The binder covered a mixed surface of the quinol monooxygenase YgiN from Pseudonocardiaceae, made up of a helical stretch and the strands and loops beside it. All structures and binding effects described here were computed, not measured.

Target sequence: MILTITELLVVPGAEAEFLIAVDKALPELLGAAGCHSARLVRCTSAPERFVLLSEWATLESHTEDFYRSEAFLRWRDAVSEHLCEPPRVEHAEDLTGLITR

Starting minibinder sequence: MRRPRTRAERLERHRRLLRVLRRLERRAGEELGGEALAEFRVGQAVLADPGSAPTARRALEEWLPGRVDPEDARLYIEQIDEQARRR

Here is the predicted structure of the unmutated complex.
Amino acid sequence: MILTITELLVVPGAEAEFLIAVDKALPELLGAAGCHSARLVRCTSAPERFVLLSEWATLESHTEDFYRSEAFLRWRDAVSEHLCEPPRVEHAEDLTGLITR
Amino acid sequence: MRRPRTRAERLERHRRLLRVLRRLERRAGEELGGEALAEFRVGQAVLADPGSAPTARRALEEWLPGRVDPEDARLYIEQIDEQARRR
Repeated sequence: MILTITELLVVPGAEAEFLIAVDKALPELLGAAGCHSARLVRCTSAPERFVLLSEWATLESHTEDFYRSEAFLRWRDAVSEHLCEPPRVEHAEDLTGLITR
Repeated sequence: MRRPRTRAERLERHRRLLRVLRRLERRAGEELGGEALAEFRVGQAVLADPGSAPTARRALEEWLPGRVDPEDARLYIEQIDEQARRR
């Protein structure tokens, strides 16, 4: 299981428009093969800073299959409309199952 | 490391990058077909995720000359290089 951590810096004042755009585009992300979940959070001390946390069956489900899909294009366009800069993306292995013996 | 960009500079740069990416996608679809368009989508991910497809970056660098405004091409490659350095 891969956890993808996506940092999104929204133009100050456009946060509501951003949330509407993401909400409408979430089915493109959640419908992608290998995507198991998505959670959007907002930094409490910096309301323009958001983090999208998504779970993927494999790294390649995201970096190859999703990126090659038309769904990614629609997702990217919706998310990027209100950003100050390109998203920053990091993929991490979820080790929670190993630490709960 | 370059001096920190202001917020207005980051926004303007981001908007230019999006325009360049959309132009590249349109031209790749028209000139090279759907498989080439998929390669350009992977290359776009290099802007956000430099570990995803290193060969896609090289393919874009070979394709870009003569297809976009030289300043736009430079901007796109510069962004790829910046993302690679951050990783």

The 87-residue helical starting design had no reliable pose on the target. It served as the first reference, meaning the best design so far, on which each round was built and against which it was compared. All substitutions were in the binder.

Round 1 made H14N and E25I in the first helix, where the old residues had no assignable contacts. The variant was predicted to bind worse. It also lacked a reliable pose, leaving the decline unexplained.

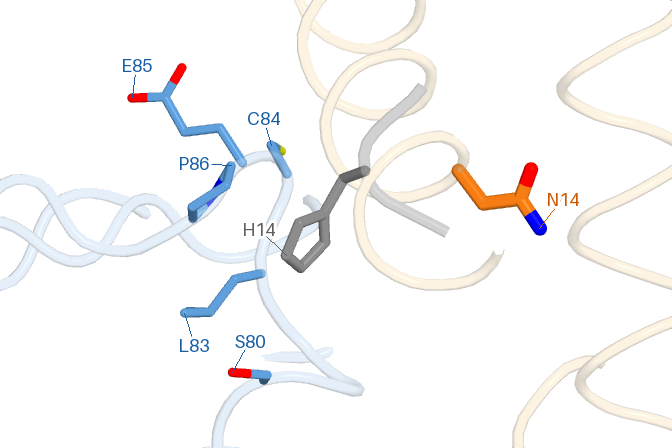
H14N is shown near target S80 and L83 to P86, with the old side chain gray, the new one orange and target residues blue. Dashes in these pictures mark polar contacts in a single prediction; the description keeps to bonds found in a majority of the models.

Round 2 paired R7I in the first helix with R41D in the second, again without defined prior contacts. Predicted binding was essentially unchanged, so the reference stayed. I7 lay against target P12 and D41 against target R68, with no evident net benefit.

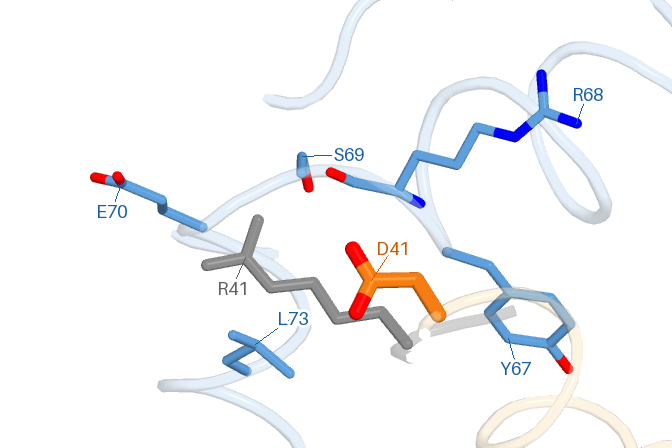
R41D is shown with target Y67 to E70 and L73.

Round 3 combined H14R with Q83I in the fourth helix; neither old residue had an established partner. The pair was predicted to bind worse. No dependable pose emerged to suggest why.

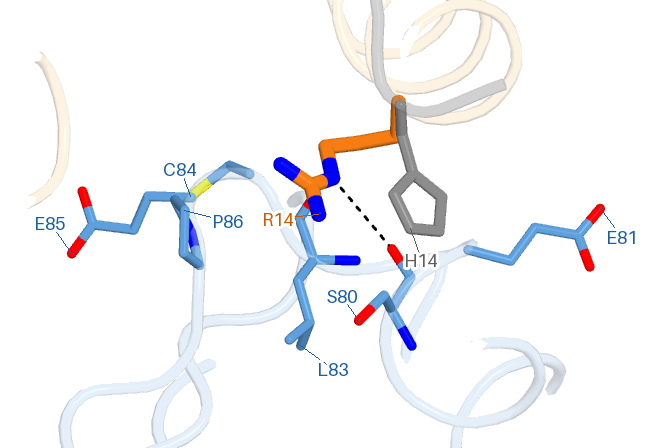
H14R is shown near target S80, E81 and L83 to P86, with the old binder laid onto the new pose.

Round 4 made G29R, replacing a first-helix glycine with no assignable contacts. This design was predicted to bind far better and became the reference. It adopted a defined pose in which R29 formed a salt bridge with target E70. That charge pair probably anchored the helix, and replacing a flexible glycine may also have steadied it.

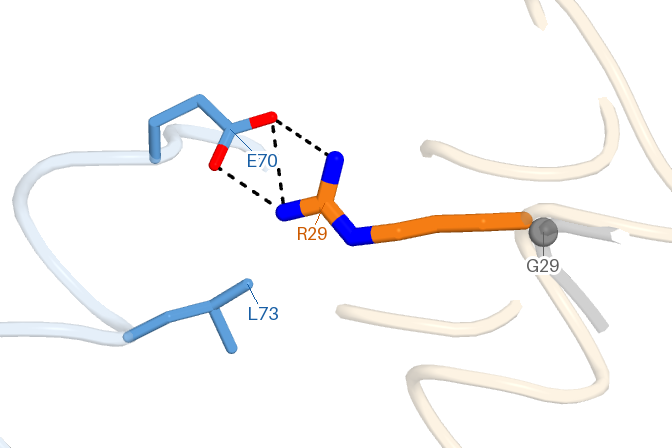
G29R is shown with target E70 and L73.

Round 5 tested R22L, at a first-helix arginine that formed salt bridges with target D77 and E81. Predicted binding was far worse. The pose became uncertain, plausibly because leucine could not pair with this acidic patch.

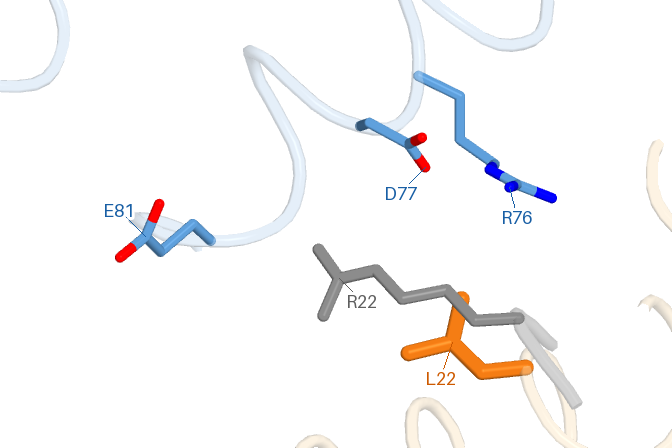
R22L is shown beside target R76, D77 and E81.

Round 6 made A48R and D49T. A48, ending the second helix, touched target P87 and shared a backbone hydrogen bond with target V89, while D49 in the following loop hydrogen-bonded to target Y67 and H91. The variant was predicted to bind far worse and had no clear pose. A charge placed among nonpolar residues, disrupted aspartate hydrogen bonds, or both could have been responsible.

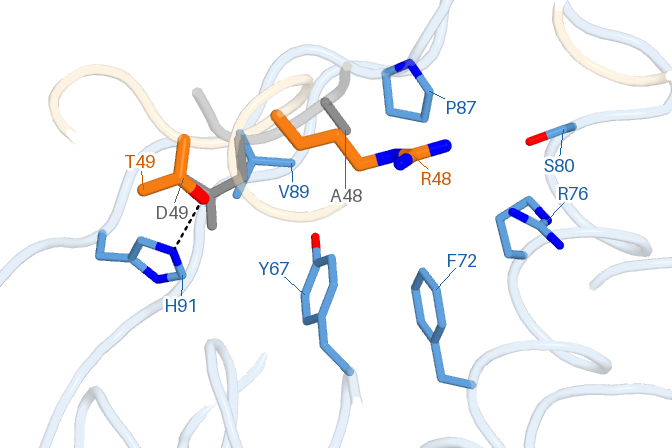
A48R and D49T are shown with target Y67, F72, R76, P87, V89 and H91.

Round 7 combined D49H, at the same hydrogen-bonding aspartate, with R86K in the fourth helix, where arginine paired with target E85 and contacted target R88. Binding was predicted to be far worse. H49 kept the hydrogen bond to target Y67 but lost that to H91, and K86 had no lasting contact. Either polar loss may have mattered.

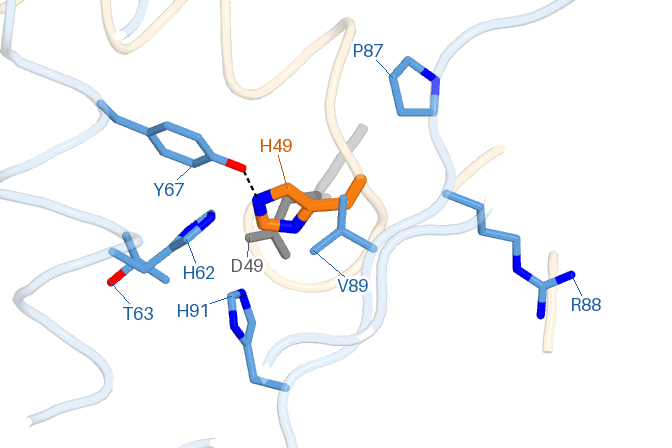
D49H is shown with target Y67, V89, H91 and their neighbors.

Round 8 made R29K and A45Y. R29 paired with target E70, and A45 in the second helix rested against target Y67 and F72. The design was predicted to bind far worse. K29 lost the salt bridge despite keeping the charge, perhaps through shorter reach, while Y45 met the same aromatic rings and may have crowded them.

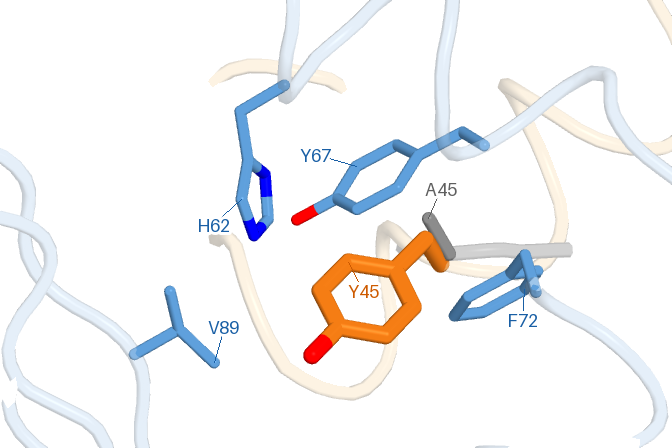
A45Y is shown among target H62, Y67, F72 and V89.

Round 9 joined H14S with A48F. H14 lay along target S80 and L83 to P86, and A48 met target P87 and V89. Predicted binding stayed about level, and neither substitution was kept. F48 additionally reached target F72 and R76, whereas S14 gave up most of the histidine's packing, so a gain and a loss may have cancelled.

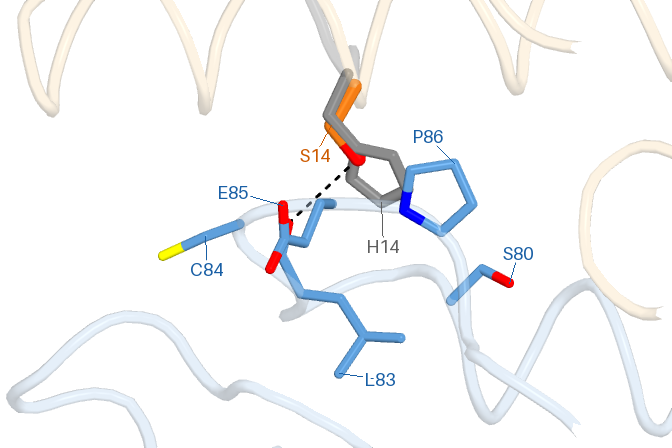
H14S is shown with target S80 and L83 to P86.

Round 10 made L18A and R87N. L18 in the first helix touched target S80, and the binder's terminal R87 hydrogen-bonded to the backbone of target V89, near the like-charged target R88. The pair was predicted to bind far worse. Without a trustworthy pose, lost leucine packing and a lost terminal hydrogen bond both remained possible causes.

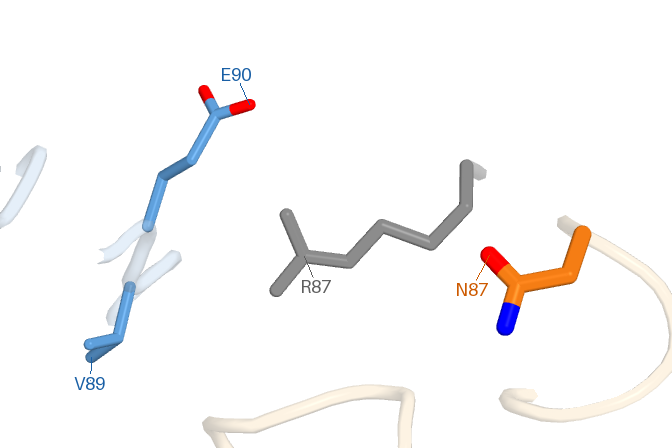
R87N is shown beside target V89 and E90.

Round 11 tested R7L and R41P. R7 touched target P12, while R41 contacted target R68 and L73 and paired with E70. The prediction hardly moved, and the reference stood. P41 lost the salt bridge, but L7 reached target C84 and binder L37 settled against target R68 to E70, possibly compensating.

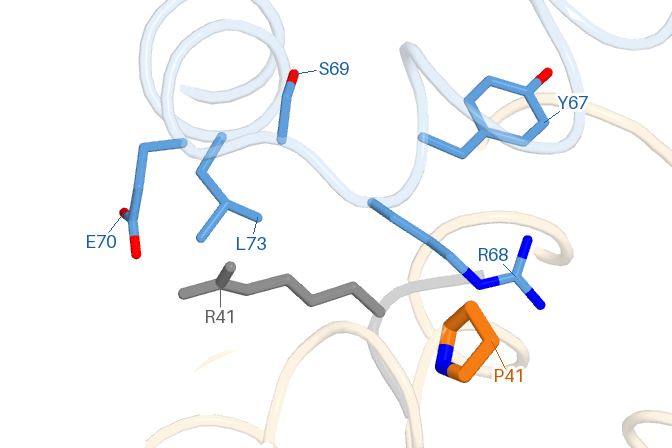
R41P is shown with target Y67 to E70 and L73.

Round 12 combined A48W, at the alanine beside target P87 and V89, with S52Q, at a third-helix serine touching target T63. The variant was predicted to bind better and became the reference. W48 kept the backbone hydrogen bond and spread across target F72, W75, R76, V79, P87 and V89, while Q52 met target Y67. Filling this largely nonpolar pocket with an indole ring probably helped, although the substitutions were not tested separately.

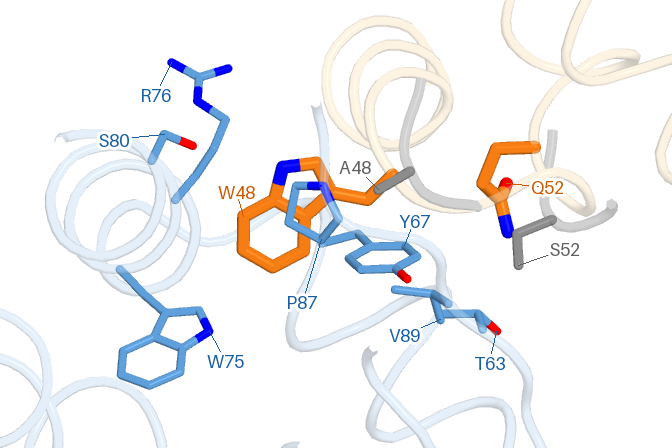
A48W and S52Q are shown with target T63, Y67, W75, R76, P87 and V89.

Round 13 made E35D in the second helix, where glutamate formed a salt bridge with target R68. Predicted binding was worse. D35 held no steady contact, suggesting that a side chain one methylene shorter could not span the gap.

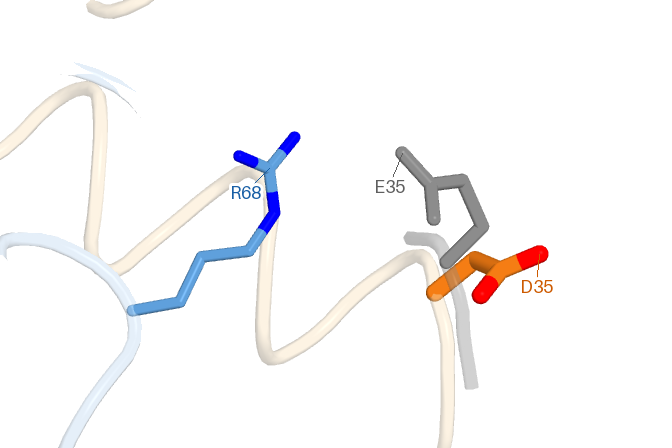
E35D is shown with target R68.

Round 14 introduced L11R and T55R. L11 in the first helix touched target C84 and shared a backbone hydrogen bond with it; T55 in the third helix had no stable partner. This design, predicted to bind better, became the reference. R11 preserved the C84 contacts and added target V11, and R55 formed a salt bridge with target E64 despite lying near target R68. The reach of either arginine could have contributed.

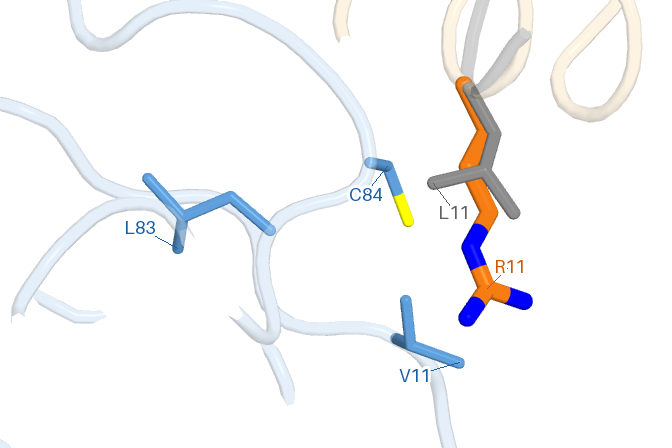
L11R is shown with target V11, L83 and C84.

Round 15 tested R29E, reversing the charge paired with target E70. The variant was predicted to bind far worse. E29 only grazed target L73. The lost salt bridge and likely repulsion from E70 apparently outweighed a new pairing of binder E25 with target R76.

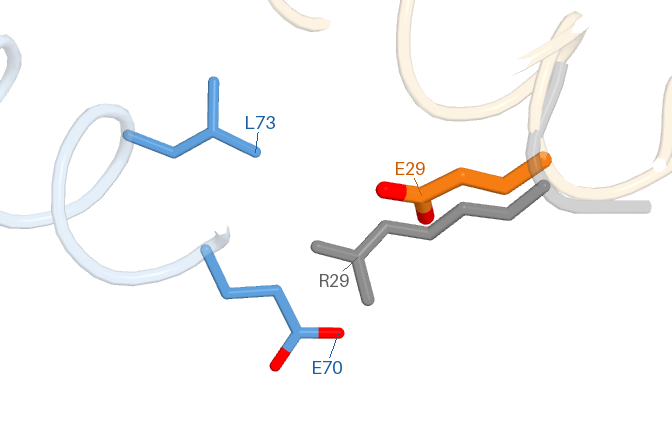
R29E is shown beside target E70 and L73.

Round 16 made R10I and V42Y. R10 in the first helix paired with target E85, and V42 in the second sat against target Y67 and R68. Binding was predicted to be far worse. Both positions kept their neighbors, but I10 could form no salt bridge, and binder R11 lost its backbone bond to target C84. Those losses or the tyrosine's bulk may have been the cause.

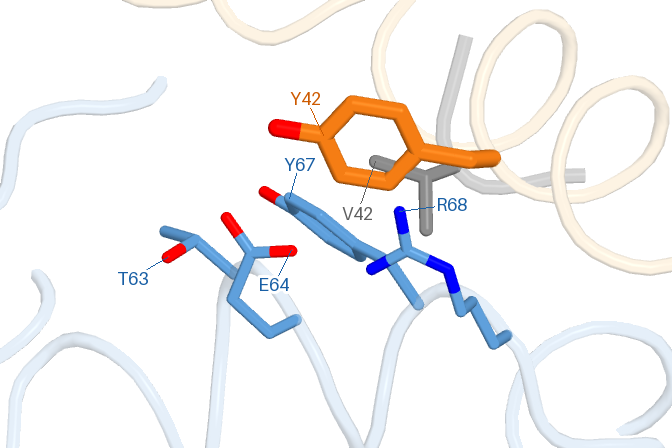
V42Y is shown with target T63, E64, Y67 and R68.

Round 17 combined R41V and R55H, at arginines paired with target E70 and E64, respectively. Predicted binding fell far below the reference. V41 touched target R68 and L73, but both salt bridges vanished, as did that between binder E35 and target R68. Earlier variants had tolerated replacing R41, which pointed tentatively to position 55 or to the combined losses.

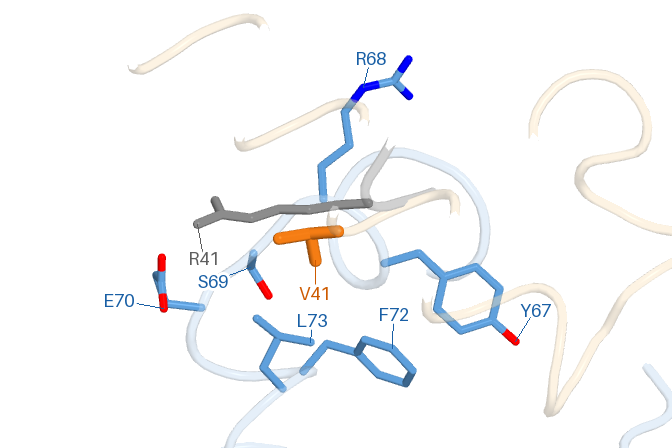
R41V is shown with target Y67 to E70, F72 and L73.

Round 18 made V42A and W48F, at the valine against target Y67 and R68 and the tryptophan in the nonpolar pocket. The pair was predicted to bind worse. A42 retained its neighbors and gained a backbone hydrogen bond to target Y67, but F48 no longer reached target T6, W75 or V79. An underfilled pocket seemed the likelier cause, though V42A could not be excluded.

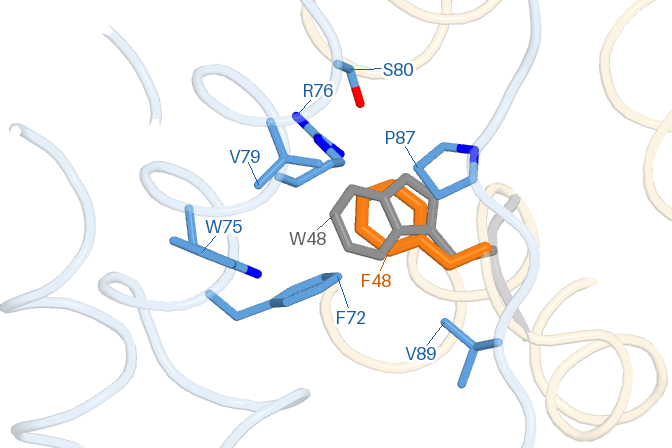
W48F is shown among target F72, W75, R76, V79, P87 and V89.

The best design overall was that of round 14, carrying L11R, G29R, A48W, S52Q and T55R. It had a confidently modelled interface and was predicted to bind far better than the start.

Final sequence: MRRPRTRAERRERHRRLLRVLRRLERRAREELGGEALAEFRVGQAVLWDPGQAPRARRALEEWLPGRVDPEDARLYIEQIDEQARRR

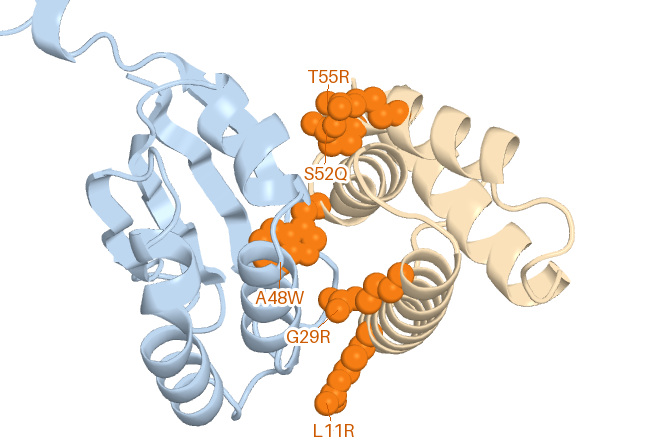
The whole final complex is shown with the target pale blue, the binder pale orange and side chains that differ from the start as orange spheres.

For this target, the predictions favored long, complementary charged side chains around a nonpolar center. Single substitutions gave the clearest support to binder R29 facing target E70, R22 facing target D77, and E35 facing target R68. Paired substitutions suggested tryptophan at binder position 48 for the pocket around target W75, V79, P87 and V89, and arginines at 10, 11 and 55 toward target E85, C84 and E64, respectively. With the same uncertainty, they favored keeping binder H14 and L18 against target S80, and D49 hydrogen-bonded to target Y67 and H91. Binder positions 7 and 41 appeared more tolerant. The predictions argued against removing, reversing or shortening the main charged side chains and, less firmly, against arginine at 48 or bulky tyrosines at 42 and 45, where small nonpolar residues already met target Y67.